# Side-chain changes in an antibody Fv against a DUF5666 domain-containing protein

Target, a DUF5666 domain-containing protein: MKKFTGIMLLLALAAAIASAGDSEKSNSQTQTINGYLVDVACARENSTHPEPGFAAKHSKNCLQMAECAQTGYAILTDENKIIKLDKQSNETAKSVIASSDKKDNFKVTATGVLNGDTFSAQSLKLQ

Starting Fv (chains numbered sequentially, with H: for heavy, L: for light and no prefix for the target): VH: EVQLQQSGAELVKPGASVKLSCTASGFTSTNFYIHWVKQRPEQGLEWIGRISIDTGITRYDPKFQGKATITADTSSNSAYLQVSSLTSEDTAVYYCARSRLGRLWFDYWGQGTSVTVSS VL: DIQMTQTTSSLSASLGDRVTISCRASQDINDYLNWYQQKPDGTVKLLIYYADYLKSGVPSRFSGSGSGTDYSLTISNLEQEDVATYFCQQSDSNDLTFGGGTKLEIK

Predicted starting complex, target first:
Amino acid sequence: MKKFTGIMLLLALAAAIASAGDSEKSNSQTQTINGYLVDVACARENSTHPEPGFAAKHSKNCLQMAECAQTGYAILTDENKIIKLDKQSNETAKSVIASSDKKDNFKVTATGVLNGDTFSAQSLKLQ
Amino acid sequence: EVQLQQSGAELVKPGASVKLSCTASGFTSTNFYIHWVKQRPEQGLEWIGRISIDTGITRYDPKFQGKATITADTSSNSAYLQVSSLTSEDTAVYYCARSRLGRLWFDYWGQGTSVTVSS
Amino acid sequence: DIQMTQTTSSLSASLGDRVTISCRASQDINDYLNWYQQKPDGTVKLLIYYADYLKSGVPSRFSGSGSGTDYSLTISNLEQEDVATYFCQQSDSNDLTFGGGTKLEIK
């Protein structure tokens, strides 16, 4: 039977030094993205067959078509990047669309965290 | 290039049904709608409904619910219109037309199929 | 249903004329207005979508204009091949409707 319990104090000091580096783990920081709210299906169709003014003219009616809405929503940025929303953020997007009087031009500012290729919006607001 | 080819003219009796076909060719994409449009002699155009080729989701003008049935076969890029309980009011040219997914303007049209209901 | 009205059912014009075909919606359709050409043989083609966007391959003598409830198709420098019936169609609603058509003839 070995009793090596007398070294705990020195290890605690080493752990304190290691804690000073944890601030660098903020890679999952809140980001702000700007762009147009689009459904994933129509965004994919446009990437293969581009349409003039696609994002700005993507109407509320199109966003709410069943075959479009069931694919979820994304934010199409000015750099033509398609950023998909997560499940909860899709429900927020549905509410933003439904409560708006806009017919098209669904420009949004979203604040949240990007998890892989999916954005978890803490805020999603029409500009 | 997209091309819509419709089935040939139909002569049918009152009370029967007719099934018309529309085949899209030129692309392998299934990401579009096929719409059906009715034109009676010397009259304008009436939208019947649409189907998403990829999902099979349909929408009908309320006037055609129960009268028209739209179906699709994704593997052949084809859509079908069945019109039931035919009367003289159903004598028309029936067009199929395409729109891209999420769009409701018809960028390609079939040649039309003449249906004559003769008593 | 959104009612689409083309009050002029037919018109005659001379080669080289500028003609304007009108279309009125029963409510604001937010520029979701499309124009089609139906040739005498029954062939139908898209000319204009979203009020004023010319479909690729359509001659530039065709143009669309308007907003709200009132829209127009203009054909400048009329040619023999423009003999057709012209239909407007709204796409603001999921229940699509057409105008009654305007038949254009060359005199």

All structures and binding outcomes were computational predictions, and none was measured experimentally.

## Step 1

Together, H:W105Y and L:Y32F were expected to weaken the complex. H:W105 had rested against E51, while L:Y32 lay against S59 and D104 and hydrogen-bonded to the latter. Phenylalanine lacks the hydroxyl for that bond, but the variant could not be placed reliably, so the cause remained open. The starting design remained the template, the best design so far.

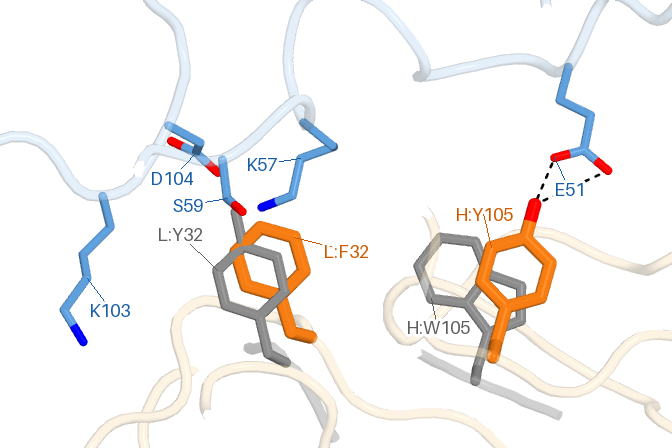
L:Y32F and H:W105Y near E51, S59 and D104, with old side chains gray, new ones orange and target residues blue. Each close-up shows one of several predicted models, with close polar atoms joined by dashes; a bond that most other predictions lack is treated as absent in the text.

## Step 2

With H:Y33D, H:W105A and L:N30S, the binder was predicted to grip the target better, and it became the template. The local contacts did not explain why. H:D33 put a negative charge beside E67, where tyrosine had hydrogen-bonded, and the other changes gave up packing on E51 and K103. Compensation may have come from H:R103, which traded packing on E51 and a bond to H58 for a salt bridge with E45 and a hydrogen bond to N46.

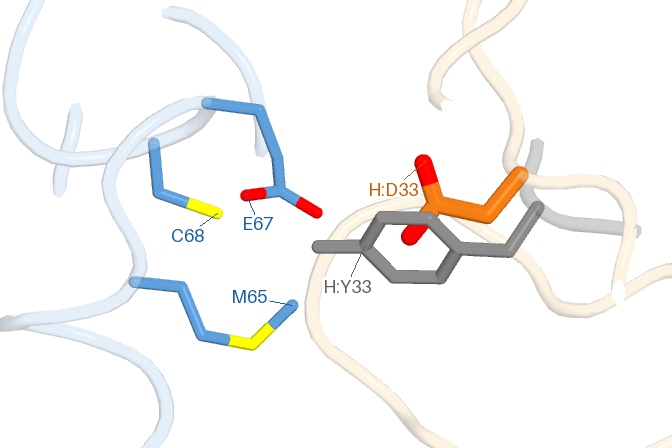
H:Y33D near M65, E67 and C68.

## Step 3

Upon H:S52D and L:Y50F, the modeled complex formed far less readily, and the template was kept. H:S52 had touched E67, and L:Y50 had lain against K57. No dependable pose emerged, although a second aspartate near E67 would plausibly have added repulsion.

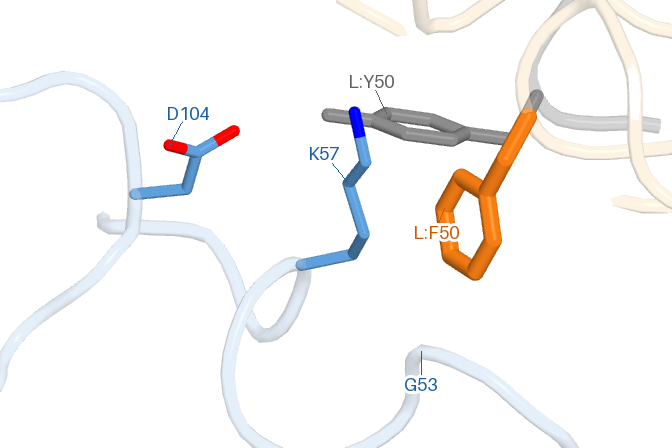
L:Y50F near G53, K57 and D104.

## Step 4

The changes H:L101F, L:Y50F and L:Y53D were expected to weaken the complex greatly and were dropped. H:L101 had fitted against A41, C42, E67 and C68, while the two tyrosines covered P52 and K57. The new arrangement was uncertain. A rigid ring may have crowded the leucine's site, or aspartate may have replaced an aromatic surface poorly.

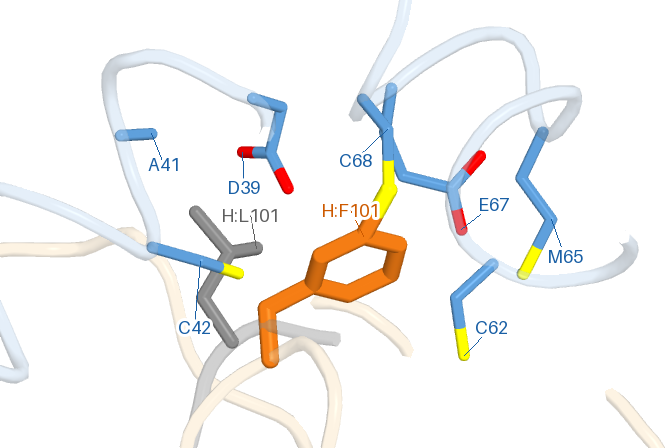
H:L101F near A41, C42, E67 and C68.

## Step 5

With H:A105Y, L:S30N, L:Y32F and L:Y50F, the predicted grip improved, and all four entered the template. H:Y105 hydrogen-bonded to E51, where alanine had made no lasting contact. The restored L:N30 lay against K103 and made a backbone hydrogen bond to K57. Both phenylalanines packed against K57, although L:F32 gave up the tyrosine's hydrogen bonds. Nearby, L:Y49 bonded to the P52 backbone and L:K55 paired with E51.

This design differed from the variant of step 1 only by H:D33 and L:F50, showing how much the effect of a change could depend on its background.

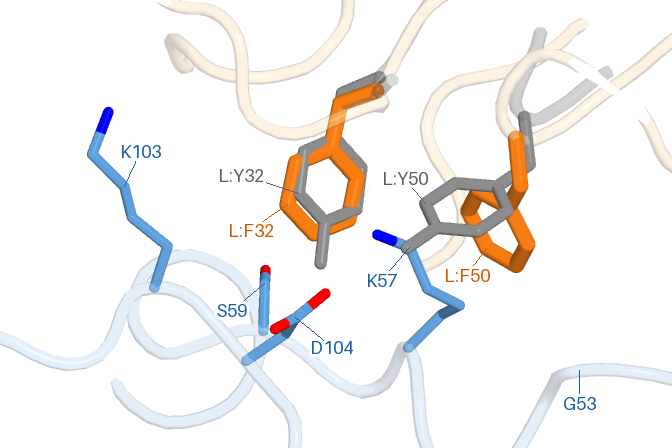
L:Y32F and L:Y50F near K57, S59 and D104.

## Step 6

Upon H:R50N, H:I57L, H:R100Y and L:D92E, the complex was predicted to form much less readily, leaving the template unchanged. H:R50 had formed a salt bridge with E67, H:R100 with E45 and E51, and L:D92 with K103, while H:I57 covered A66 and E67. The variant had no trustworthy pose, but removing two arginines that faced an acidic surface was a likely cost.

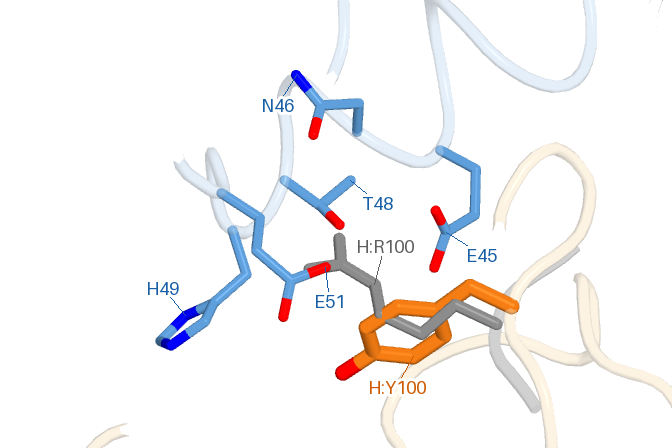
H:R100Y near E45, H49 and E51, with the variant laid onto the earlier design's pose.

## Step 7

The pair L:F50W and L:Y53M was expected to weaken the complex and was set aside. Tryptophan reached E51 as well as K57, but methionine only grazed P52, where the flat tyrosine ring had covered P52 and G53. L:Y49 moved its hydrogen bond from P52 to E51, and L:K55 lost its salt bridge. The larger ring apparently did not repay the disturbance along this loop.

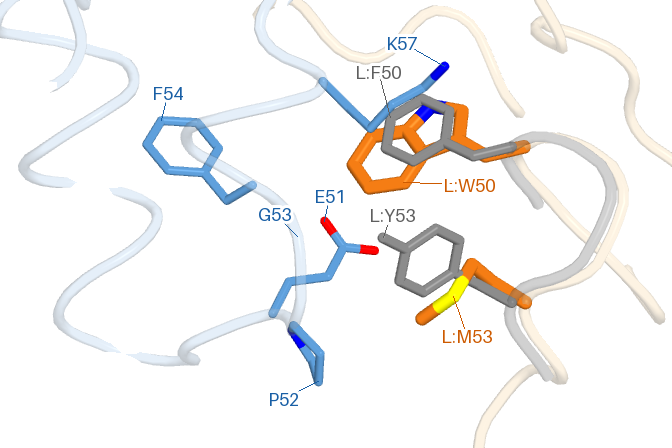
L:F50W and L:Y53M near E51, P52, G53 and K57.

## Step 8

With H:I57V, L:N30S, L:F32R and L:D92Y, the computed grip was far worse, so the template stood. L:R32 gained a salt bridge with D104 but brought its positive charge close to K57. L:Y92 touched K103 without the aspartate's charge pairing, and the shorter H:V57 and L:S30 scarcely reached the target. Any of these losses could have outweighed the new bonds.

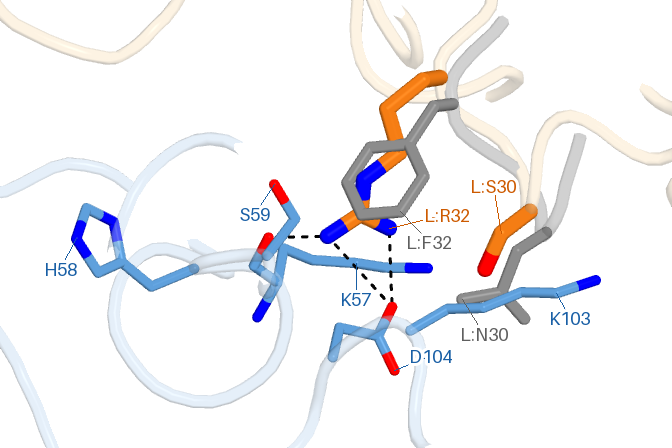
L:F32R and L:N30S near K57, K103 and D104.

## Step 9

Upon L:K55R and L:N94L, the modeled complex formed more readily, and both changes were carried forward. L:N94 had hydrogen-bonded to N61. Leucine instead packed against N61 and M65, while L:D92 gained a backbone hydrogen bond to N61. Because L:R55 lost the lysine's salt bridge with E51 and found no steady partner, the added nonpolar contact seemed the likelier benefit, though neither change was tried alone.

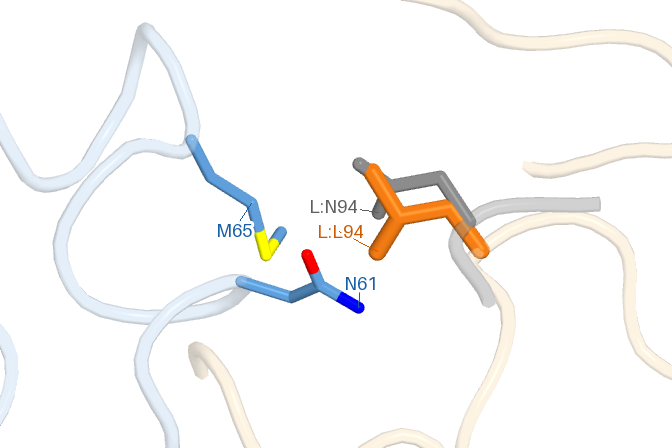
L:N94L near N61 and M65.

## Step 10

Combining H:S52D, H:R103H, H:Y105W and L:D31Y was expected to weaken the complex severely, and none was retained. H:R103 had engaged E45, N46, E51 and F54, and H:Y105 had bonded to E51. The other two positions had made only marginal contact. The new contacts could not be established, but a short, mostly neutral histidine was unlikely to reproduce the arginine's salt bridges.

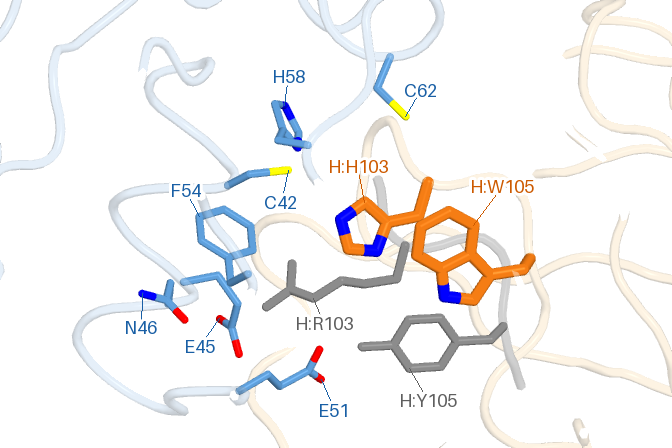
H:R103H and H:Y105W near E45, N46, E51 and F54.

## Step 11

With H:T55I and H:G102S, the binder was predicted to hold the target less well, and the template was kept. Both original residues had only brushed the target. Isoleucine now packed against E67 and serine against C62 and M65, while H:S52 gained a hydrogen bond to E67. These additions did not explain the decline. Possibly the loop needed the backbone freedom of glycine.

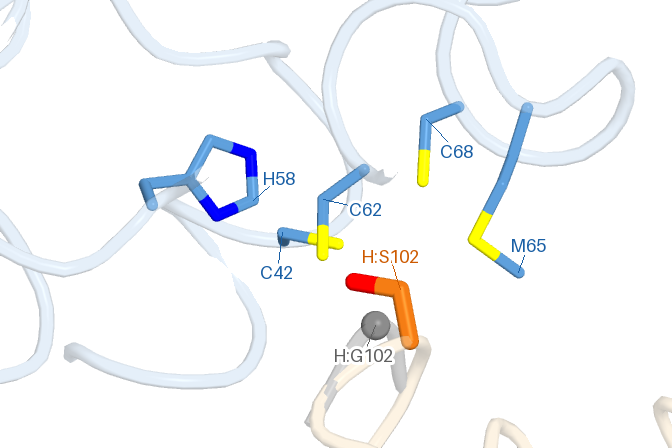
H:G102S near C42, C62 and M65.

## Step 12

Upon H:T55R, H:I57M and L:N30W, the complex was computed to form less readily, and the changes were discarded. H:R55 added packing and a hydrogen bond to the E67 backbone, but no salt bridge. H:M57 and L:W30 kept their predecessors' contacts, so the interface offered no clear reason for the loss.

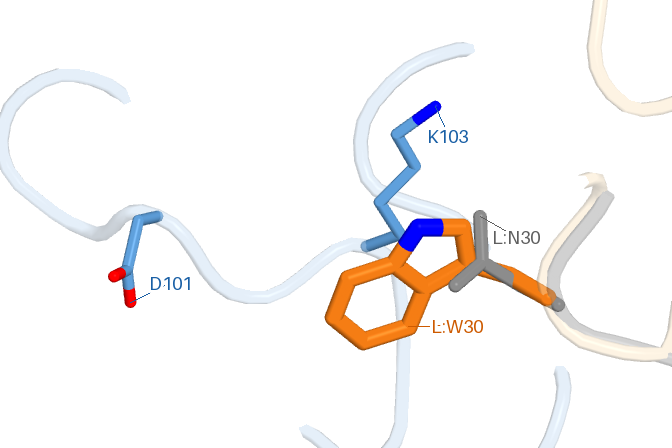
L:N30W near D101 and K103.

## Step 13

H:G102L with L:D92P was expected to weaken the complex greatly, and the template stayed. Proline preserved the backbone bond to N61 but removed the salt bridge with K103. Leucine pressed against C42, which glycine had hardly touched, and H:I57 lost contact with A66. Both the missing charge and the added bulk may have contributed.

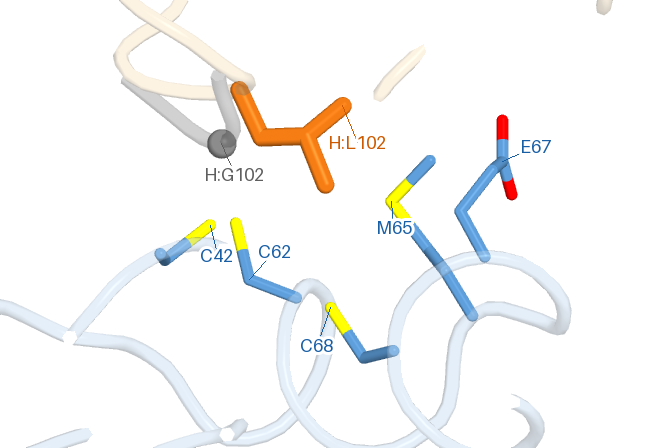
H:G102L near C42, C62 and M65.

## Step 14

With H:T28S, H:D33Y, H:L101F and L:F32M, the predicted grip was much poorer, and all four were rejected. H:L101 had sat against A41 and C42, and L:F32 against K57, S59 and D104. No reliable geometry was found, despite removal of the negative charge beside E67. H:L101F had also accompanied a large loss in step 4, which made it a suspect without isolating it.

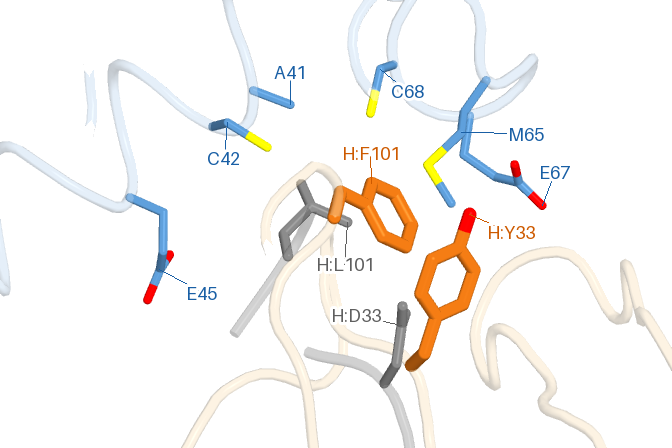
H:L101F and H:D33Y near A41, C42, M65 and E67.

## Step 15

Upon H:D33T and L:F50Y, the modeled complex formed more readily, giving a new template. Threonine made no persistent contact but removed the carboxylate beside E67. L:Y50 lay against K57 just as phenylalanine had. Relief of repulsion was therefore the simpler explanation, although the restored hydroxyl could also have mattered.

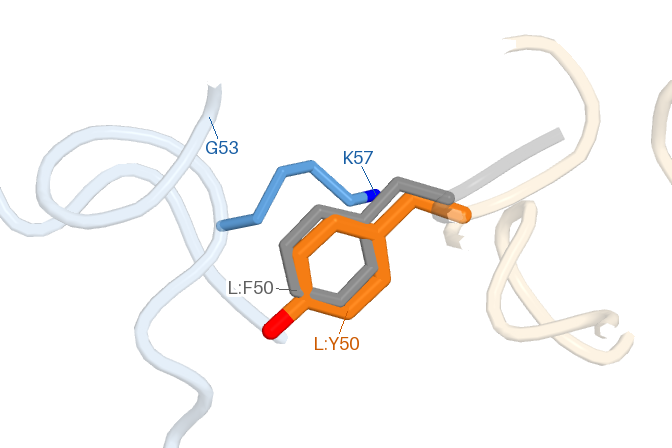
L:F50Y near G53 and K57.

## Step 16

The changes H:R103A and L:S93L were expected to weaken the complex sharply and were not adopted. Alanine surrendered the salt bridges with E45 and E51, the hydrogen bond to N46 and the packing against F54. Since L:S93 and L:L93 both merely skimmed N61, the missing arginine probably accounted for most of the effect.

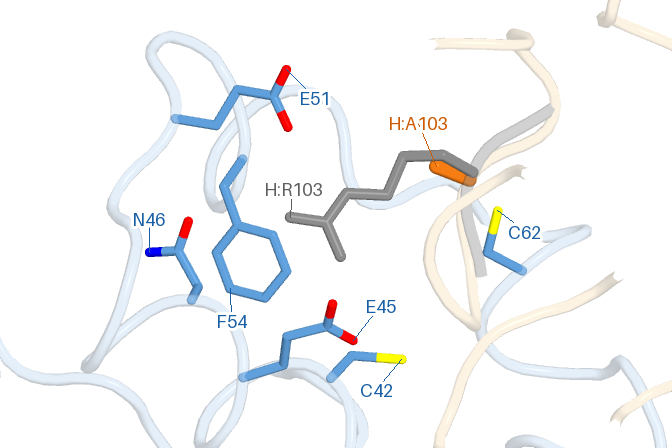
H:R103A near E45, N46, E51 and F54.

## Step 17

With H:I57W and L:N30Q, the binder was predicted to grip far worse, and the template was retained. Tryptophan kept contact with A66 but lost E67, while glutamine reproduced the asparagine's contacts with K57 and K103. A poor fit of the bulky indole was plausible, though so small a difference in contacts hardly explained the size of the loss.

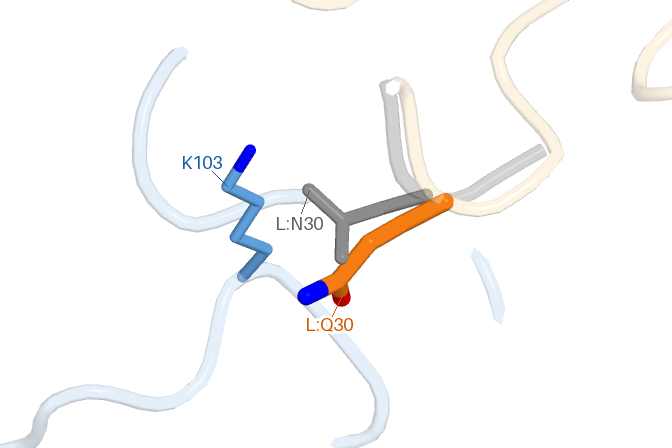
L:N30Q near K103.

## What the predictions favored

The best design came from step 15: VH: EVQLQQSGAELVKPGASVKLSCTASGFTSTNFTIHWVKQRPEQGLEWIGRISIDTGITRYDPKFQGKATITADTSSNSAYLQVSSLTSEDTAVYYCARSRLGRLYFDYWGQGTSVTVSS VL: DIQMTQTTSSLSASLGDRVTISCRASQDINDFLNWYQQKPDGTVKLLIYYADYLRSGVPSRFSGSGSGTDYSLTISNLEQEDVATYFCQQSDSLDLTFGGGTKLEIK

It carried H:Y33T, H:W105Y, L:Y32F, L:K55R and L:N94L. Its interface was modeled with confidence, and its predicted binding was far better than that of the start.

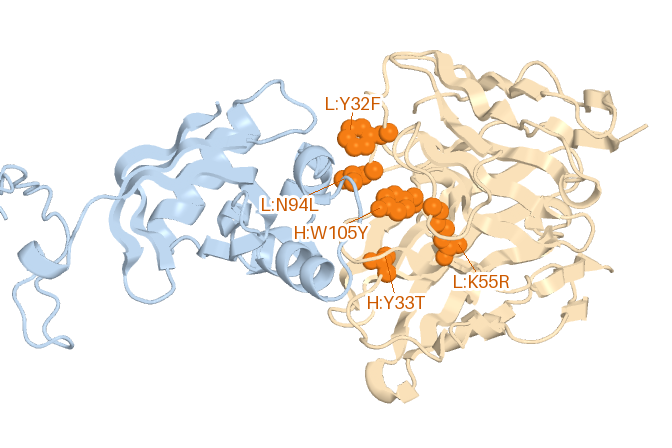
The final complex, with the target pale blue, the binder pale orange and side chains that differ from the start as orange spheres.

The predictions favored long, positive side chains facing the target's glutamates: H:R100 and H:R103 at E45 and E51, and H:R50 at E67. H:Y105 added a hydrogen bond to E51, and L:D92 supplied a negative partner for K103. Beside E67, the small, neutral H:T33 appeared preferable to aspartate.

Around these charges, the models favored aliphatic side chains of moderate size: H:I57 on A66 and E67, H:L101 on A41 and C42, H:L104 on M65, and L:L94 on N61. Aromatic rings at L:F32, L:Y49, L:Y50 and L:Y53 covered the surface formed by E51, P52, K57, S59 and D104.

Variants fared worse when they removed the interface arginines, replaced H:I57 or L:D92, enlarged H:L101 or H:G102, or introduced H:S52D. These changes always came with others, so each warning was an inference. Extra contacts alone did not ensure better predicted binding.